Nanobody variants against a bacterial OmpA family protein

Target, a bacterial OmpA family protein or one domain of it: MAIKVQGYPGSRVVIDGHTDSVGSKEYNQELSVNRAKAVRDYFLTIENLINFQIEIHGYGESQPIAPNETEEGREKNRRVEIIIVP

Starting nanobody, numbered sequentially along the chain: QVQLVESGGGLVQAGGSLTLSCVASGRTFSTYDMGWFRQAPGKEREFVAAIIWNSNLTNYADSVKGRFTISRDDAKNTVYLQMNSLKPEETAVYYCAALSFFGSPFLPKSYDYWGQGTQVTVSS

This is the structural model for those sequences.
Amino acid sequence: MAIKVQGYPGSRVVIDGHTDSVGSKEYNQELSVNRAKAVRDYFLTIENLINFQIEIHGYGESQPIAPNETEEGREKNRRVEIIIVP
Amino acid sequence: QVQLVESGGGLVQAGGSLTLSCVASGRTFSTYDMGWFRQAPGKEREFVAAIIWNSNLTNYADSVKGRFTISRDDAKNTVYLQMNSLKPEETAVYYCAALSFFGSPFLPKSYDYWGQGTQVTVSS
């Protein structure tokens, strides 16, 4: 996953975590939040991004972008989406 | 780059207990999900337990629930596996592994870093 974080100070960064459907919904909800936090913490170690407004959300398995019935689809669903809002 | 070293394996009688340790070096592993896997001779490596970064969220293989406990001490870069009520079927090499990408914690293919393993032998 390529991360492009070249925004200006004060920009809002939204980090959304997602899982595939393997495991319970409750486990996957917490997993997705923790993975978004890991990305946030990585961003906070990058000196040029320390002043960004960072929001994190976990959606567990509730927002698939591909079929969970195949491993190819599950791999696409295991993702963290990063949105930079100027 | 993370290096993982397991310890604490050995010979134990059925019904006994062992604590495995996995010490990470190189980078702080506080941002990794950590897992324990095991492999018996002639079998595929199988999931045992996982503990998720910066939380108490854990998951266990059904065969070890209630008997095994995974925990972590991020200040010491160490993850533990407490194994109680051991069975001869649990004889295997036990591996510690670290996941830095958002793959499945249940799949060995998702893990980026692996230890060399520590042998656990449970005598009947």
């Amino acid at each position: 996953m390529a991360i492009k974080v070249q925004g200006y100070p004060g920009s809002r960064v939204v980090i959304d975590g997602h899982t595939d459907s393997v495991g319970s919904k409750e486990y996957n909800q917490e997993l997705s939040v923790n993975r978004a936090k890991a990305v946030r913490d990585y961003f906070l170690t990058i000196e040029n991004l320390i002043n960004f407004q960072i929001e994190i959300h976990g959606y567990g398995e509730s927002q698939p972008i591909a079929p969970n019935e195949t491993e190819e689809g599950r791999e696409k669903n295991r993702r963290v989406e990063i949105i930079i809002v100027p | 780059q993370v290096q993982l070293v397991e310890s604490g394996g050995g010979l134990v009688q059925a019904g006994g207990s062992l604590t495995l340790s996995c010490v990470a070096s190189g980078r702080t592993f506080s941002t990794y999900d950590m897992g324990w896997f095991r492999q018996a001779p002639g079998k595929e490596r199988e999931f045992v337990a996982a503990i998720i970064w910066n939380s108490n969220l854990t998951n266990y293989a059904d065969s070890v629930k209630g008997r095994f406990t995974i925990s972590r001490d991020d200040a010491k870069n160490t993850v533990y596996l407490q194994m109680n009520s051991l069975k001869p079927e649990e004889t295997a090499v036990y591996y510690c592994a670290a996941l830095s990408f958002f793959g499945s914690p249940f799949l060995p293919k998702s893990y980026d870093y692996w230890g060399q393993g520590t042998q656990v032998t449970v005598s009947s």

All structures and outcomes here come from computation, and none from experiment.

Variant 1. How do D33E, N54I and F102L affect the starting nanobody? Prediction: the variant comes out ahead and becomes the running best. In CDR1, E33 keeps the salt bridge to the target's R35. In CDR2, N54 only grazed the target's N34, whereas I54 rests on the helix at A38, which the binder's W53 gives up. In CDR3, F102 lay against target V80, while L102 meets R35 and R79 and makes a backbone hydrogen bond to R78. Either new nonpolar side chain could explain the gain.

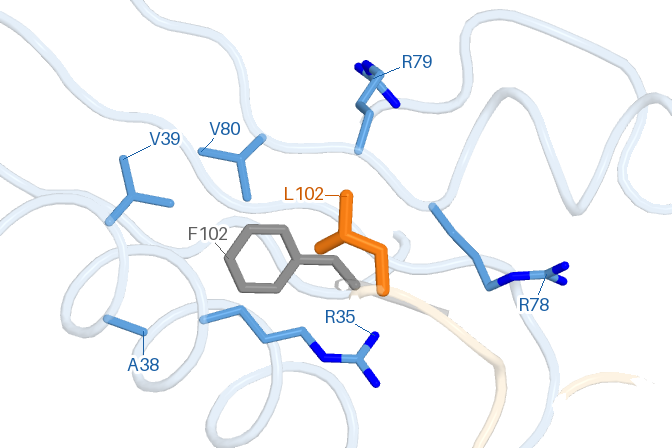
F102L near target R35, R78, R79 and V80, with the old side chain gray, the new one orange and target residues blue. Here and below, any dashes link polar atoms that lie close in one sampled model; the text goes by what most predictions agree on, which may be fewer bonds.

Variant 2. What follows from E33D and S55A? Prediction: this pair comes out ahead and is carried forward. The shorter D33 still pairs with target R35. A55 cannot make serine's side-chain hydrogen bond to target N34 and only brushes it. The binder's I54 adds contact with K37, while L102 loses its bond to R78. These mixed changes do not clearly explain the improvement.

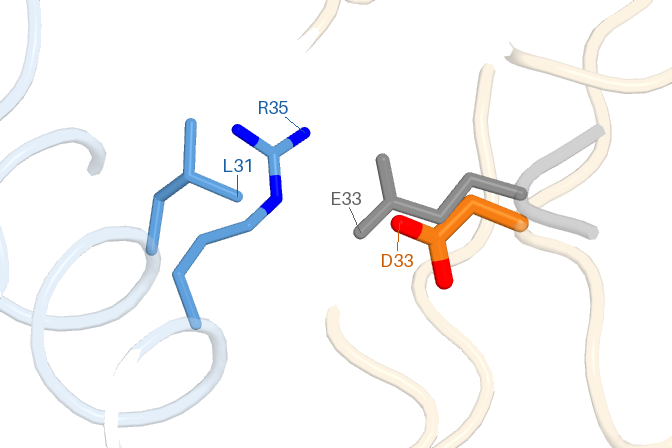
E33D with target L31 and R35.

Variant 3. Where do I54N, N59Q and L102D leave the design? Prediction: far behind the running best, with no reliable binding pose. Previously I54 covered the target's K37 and A38, N59 leaned on Y27, and L102 touched R35, R79 and V80. Turning both nonpolar side chains polar may cost too much buried surface, though the change at 59 could also be responsible.

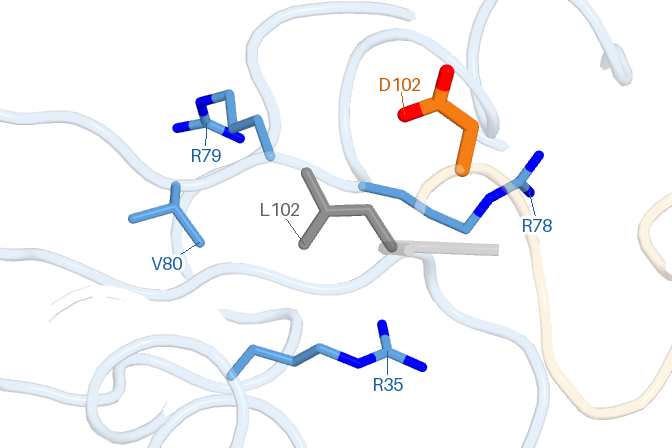
L102D laid onto the earlier pose, with target R35, R78, R79 and V80.

Variant 4. What about I54K with L57V, both in CDR2? Prediction: the variant falls far behind, and its placement on the target is uncertain. Lysine brings a positive charge to a position beside the target's own K37. Valine is shorter than L57, which spanned target Y27, E30 and L31. Charge repulsion and lost reach are both plausible causes.

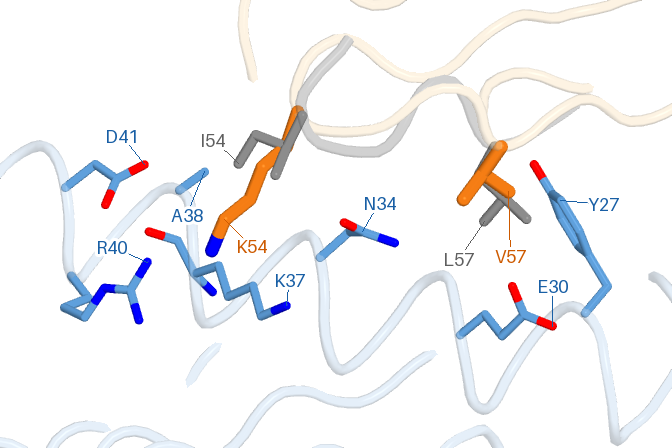
L57V and I54K laid onto the earlier pose, with target Y27, E30, N34, K37 and A38.

Variant 5. How do I54A and L57H fare at the same positions? Prediction: they also come out far behind, without a dependable pose. Alanine removes most of the side chain that covered target K37 and A38, and histidine puts a polar ring where leucine met Y27, E30 and L31. This helix seems to favor substantial aliphatic side chains, although neither edit is tested alone.

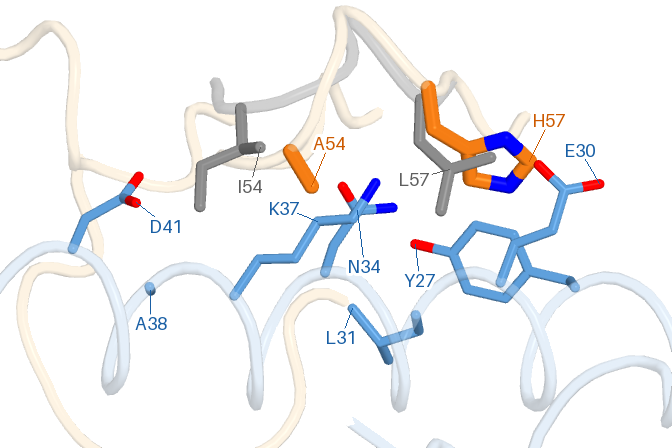
L57H and I54A laid onto the earlier pose, with target Y27, E30, L31, K37 and A38.

Variant 6. What do N59Y, L102E and K109E do together? Prediction: the running best stays far ahead, and the variant finds no convincing pose. Tyrosine adds bulk where N59 met target Y27, glutamate replaces the leucine beside R35, R79 and V80, and the charge reverses at 109, which lightly touched E71. Crowding, lost packing or repulsion from target E71 could each contribute.

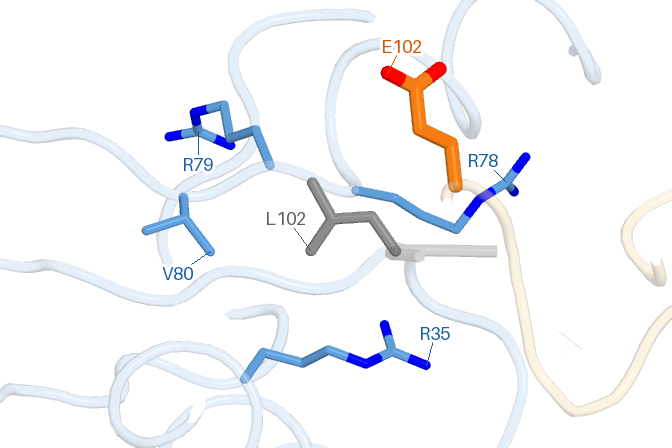
L102E laid onto the earlier pose, with target R35, R78, R79 and V80.

Variant 7. What is the effect of I52S and G103S? Prediction: the design drops far behind and cannot be placed with confidence. I52 lay against the target's L31 and N34, and G103 made a backbone hydrogen bond to R35. Glycine allows close approach and unusual backbone angles, so even serine might disturb that bond, but the smaller side chain at 52 may matter too.

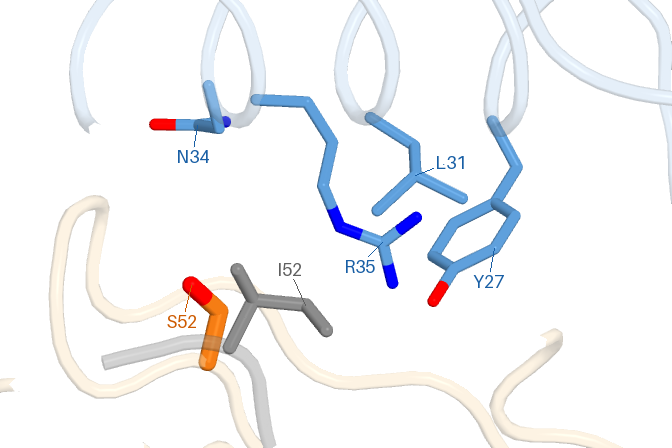
I52S laid onto the earlier pose, with target Y27, L31, N34 and R35.

Variant 8. How does the binder respond to L57F, T58A and S110Q? Prediction: it comes out far behind. F57 keeps target E30 and gains N34 but leaves Y27 and L31, while A58 loses threonine's faint contact with Y27. Q110 hydrogen-bonds to target E71 and R78, where serine only skimmed R78. Elsewhere, the binder's W53 gains A38 and Y42, I54 trades K37 for D41, F101 leaves V39 and L102 leaves R35. The new contacts apparently cannot repay the disturbed packing.

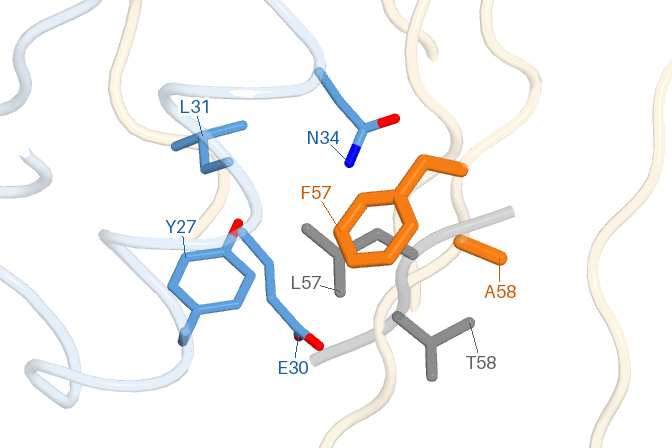
L57F and T58A with target Y27, E30, L31 and N34.

Variant 9. What happens with I52D, F101Y and L102D? Prediction: the variant comes out ahead, and all three edits enter the running best. D52 gives up target L31 but stays against N34 and now hydrogen-bonds to it. Y101 exchanges contact with target M1 and V39 for a backbone hydrogen bond to R35, and the binder's W53 regains A38. D102 sits only loosely by R35, R78 and R79, so the new hydrogen bonds seem the likelier benefit. Since variant 3 also carries L102D, that edit is not prohibitive in itself.

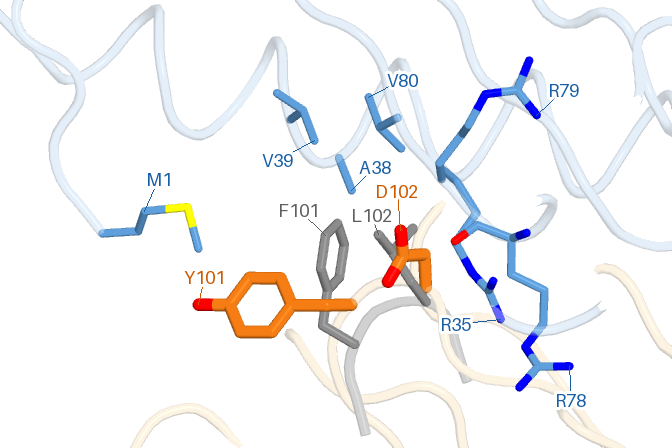
L102D and F101Y with target M1, R35, V39, R78, R79 and V80.

Variant 10. How do L57I, G103F and F106P compare? Prediction: they land far behind, leaving no trustworthy pose. Isoleucine alters the branching of the side chain against target Y27, E30 and L31. Phenylalanine adds a large ring where the glycine backbone bonded to R35, and proline removes the ring that covered V22, G23 and Y27. Either CDR3 edit could reshape the loop, so little can be concluded about L57I.

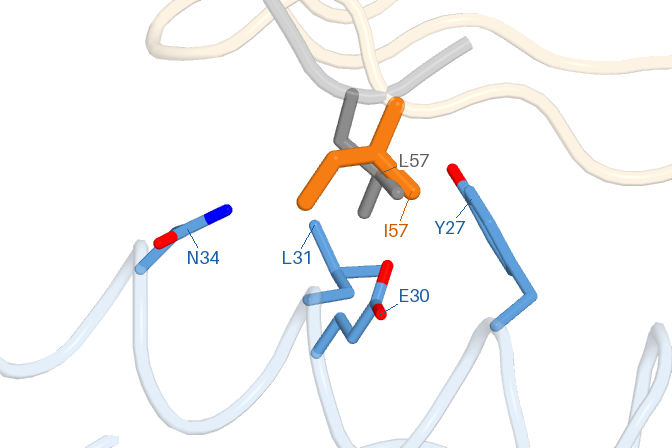
L57I with target Y27, E30, L31 and N34.

Variant 11. What comes of D52N, N59S and S104R? Prediction: the variant trails by a wide margin, its pose unresolved. Asparagine could in principle keep D52's hydrogen bond to target N34, while serine shortens the side chain touching Y27. S104 sat against target R78, so an arginine there may bring both crowding and repulsion.

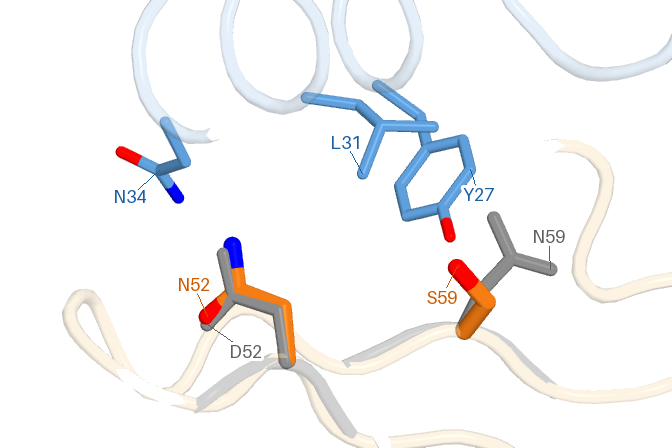
D52N and N59S laid onto the earlier pose, with target Y27, L31 and N34.

Variant 12. Where does the design stand after D52I, D102L and K109E? Prediction: far behind the running best. L102 restores packing with target R35, R79 and V80 and makes backbone hydrogen bonds to R35 and R78. However, I52 trades the bond to N34 for contact with L31, E109 loses the salt bridge that K109 had formed with E71, and the binder's S104 leaves R78. The lost polar pairings probably outweigh the recovered packing.

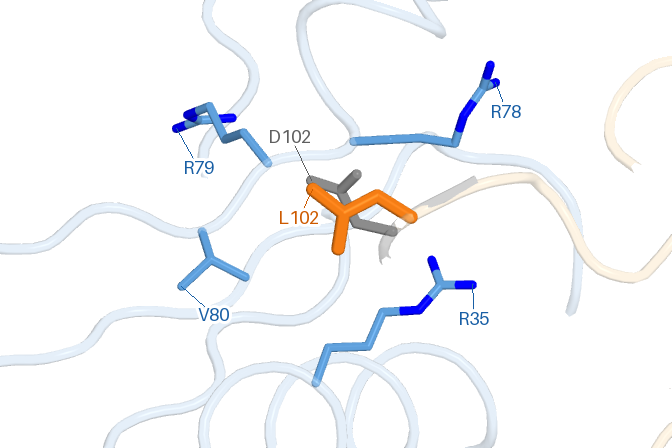
D102L with target R35, R78, R79 and V80.

Variant 13. What do L57M, D102T and S104G bring? Prediction: the result lies far behind, with no settled pose. Flexible methionine replaces the leucine across target Y27, E30 and L31, and glycine removes the side chain beside R78, perhaps loosening CDR3. D102 had little contact to lose, which makes the other edits more likely suspects.

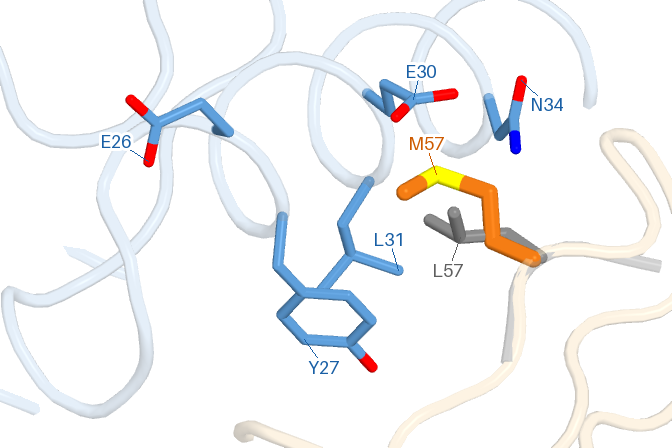
L57M laid onto the earlier pose, with target Y27, E30 and L31.

Variant 14. How does the combination of W53V, A55N and D102Q perform? Prediction: it comes out about level, and the running best is retained. V53 loses tryptophan's contact with target A38. In exchange, N55 hydrogen-bonds to E30 and N34, and Q102 reaches V80, where the previous residues made only glancing contacts. The gains and loss may cancel, and the large ring at 53 appears dispensable in this combination.

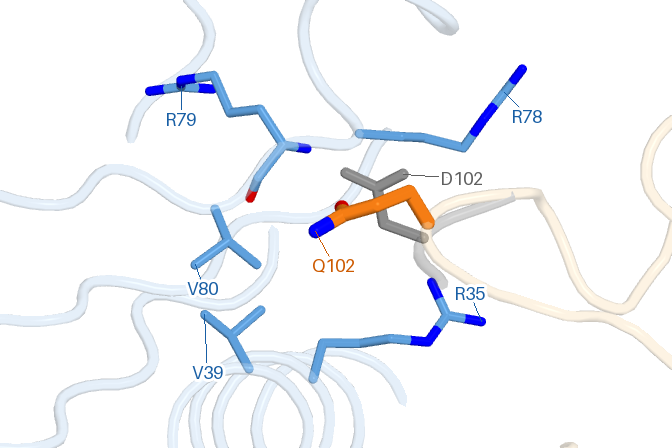
D102Q with target R35, R78, R79 and V80.

Variant 15. What results from D33E, N59D and S110A? Prediction: the variant comes out far behind, and no pose is well supported. Glutamate at 33 keeps the salt bridge to target R35 in variant 1, and S110 was only just in reach of R78. Suspicion therefore falls on N59D, which places a charge against target Y27, though it is not isolated.

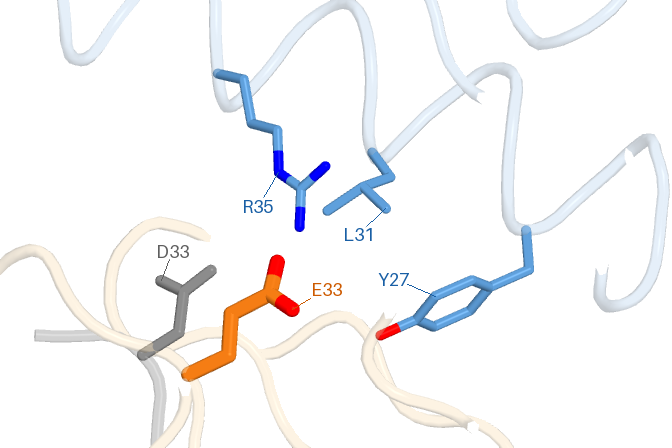
D33E with target Y27, L31 and R35.

Variant 16. What is the outcome of I54N, A55Y and F106M? Prediction: these edits put the design far behind. I54 covered target N34, K37 and A38, whereas N54 only grazes A38 and D41, and Y55 takes over N34 and K37. M106 keeps V22 but loses G23 and Y27. The binder's L107 gains V22, while D52 loses packing with N34 and S104 with R78. Weaker coverage by both loops is a reasonable explanation.

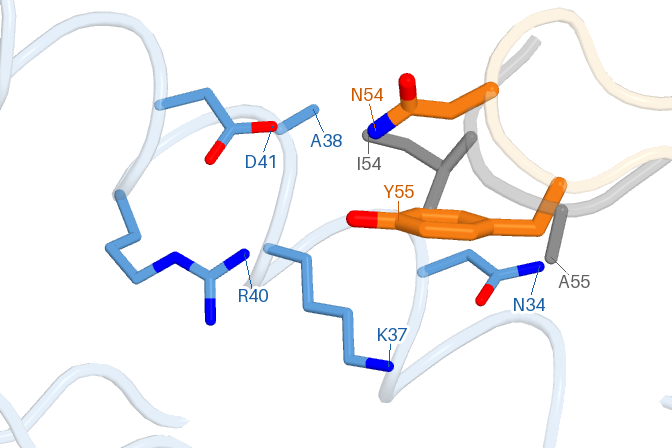
I54N and A55Y with target N34, K37, A38 and D41.

Variant 17. What changes with A55S, Y101F and D102L? Prediction: the variant comes out ahead and takes over as the running best. S55 restores its hydrogen bond to target N34. F101 exchanges the backbone bond to R35 for contact with V39, and the loosely placed D102 gives way to a leucine that lies along R35 and R79 and bonds to R78 through the backbone. The gain comes although the binder's D33 loses its salt bridge to R35 and P105 leaves Y27. Unlike variant 12, this design keeps D52 and K109, which may let the leucine's packing pay off.

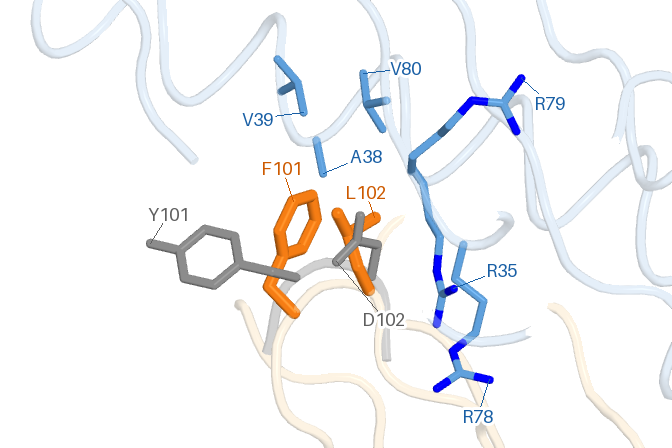
D102L and Y101F with target R35, V39, R78, R79 and V80.

Variant 18. How do I54K, F101S and L102P turn out? Prediction: far behind, with the binder in a shifted pose. K54 merely brushes target D41 instead of covering N34, K37 and A38. S101 loses V39, and P102 loses R35, R78 and R79, with neither finding a lasting partner. Removing this much nonpolar contact from both loops probably unseats the binder.

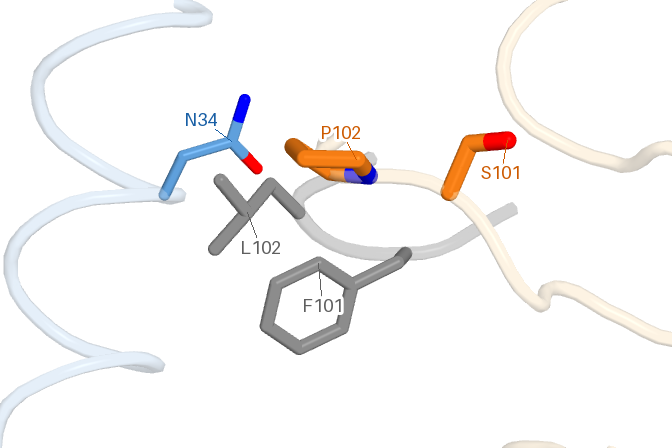
L102P and F101S, with the old binder laid onto the new pose and target N34 drawn.

The overall best is variant 17, whose net edits are I52D, N54I and F102L. It comes out far ahead of the start in the prediction, with a confidently modelled interface.

Final sequence: QVQLVESGGGLVQAGGSLTLSCVASGRTFSTYDMGWFRQAPGKEREFVAAIDWISNLTNYADSVKGRFTISRDDAKNTVYLQMNSLKPEETAVYYCAALSFLGSPFLPKSYDYWGQGTQVTVSS

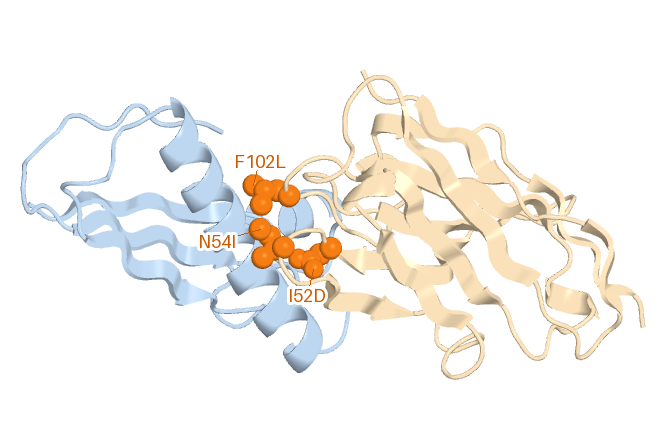
The final complex, with the target pale blue, the binder pale orange and side chains that differ from the start as orange spheres.

What does this target want from a binder? Along the target helix from Y27 to V39, the predictions favor nonpolar coverage around a polar pairing at N34. The binder's I54 covers N34, K37 and A38, L57 spans Y27, E30 and L31, and N59 rests against Y27, while D52 and S55 hydrogen-bond to N34.

In CDR3, they favor F101 against target V39, L102 along R35 and R79, and F106 over V22, G23 and Y27. Small residues suit 103 and 104, where the glycine backbone bonds to target R35 and serine fits beside R78, and a positive K109 suits target E71. There appears to be some latitude at binder positions 33, 53, 55 and 102.

The predictions argue against shrinking I54 or making it polar, replacing L57, N59, G103, S104 or F106, and putting an acid at 109. Every variant with such a change falls far behind, but each carries other edits too, so these cautions rest on recurring patterns rather than isolated effects.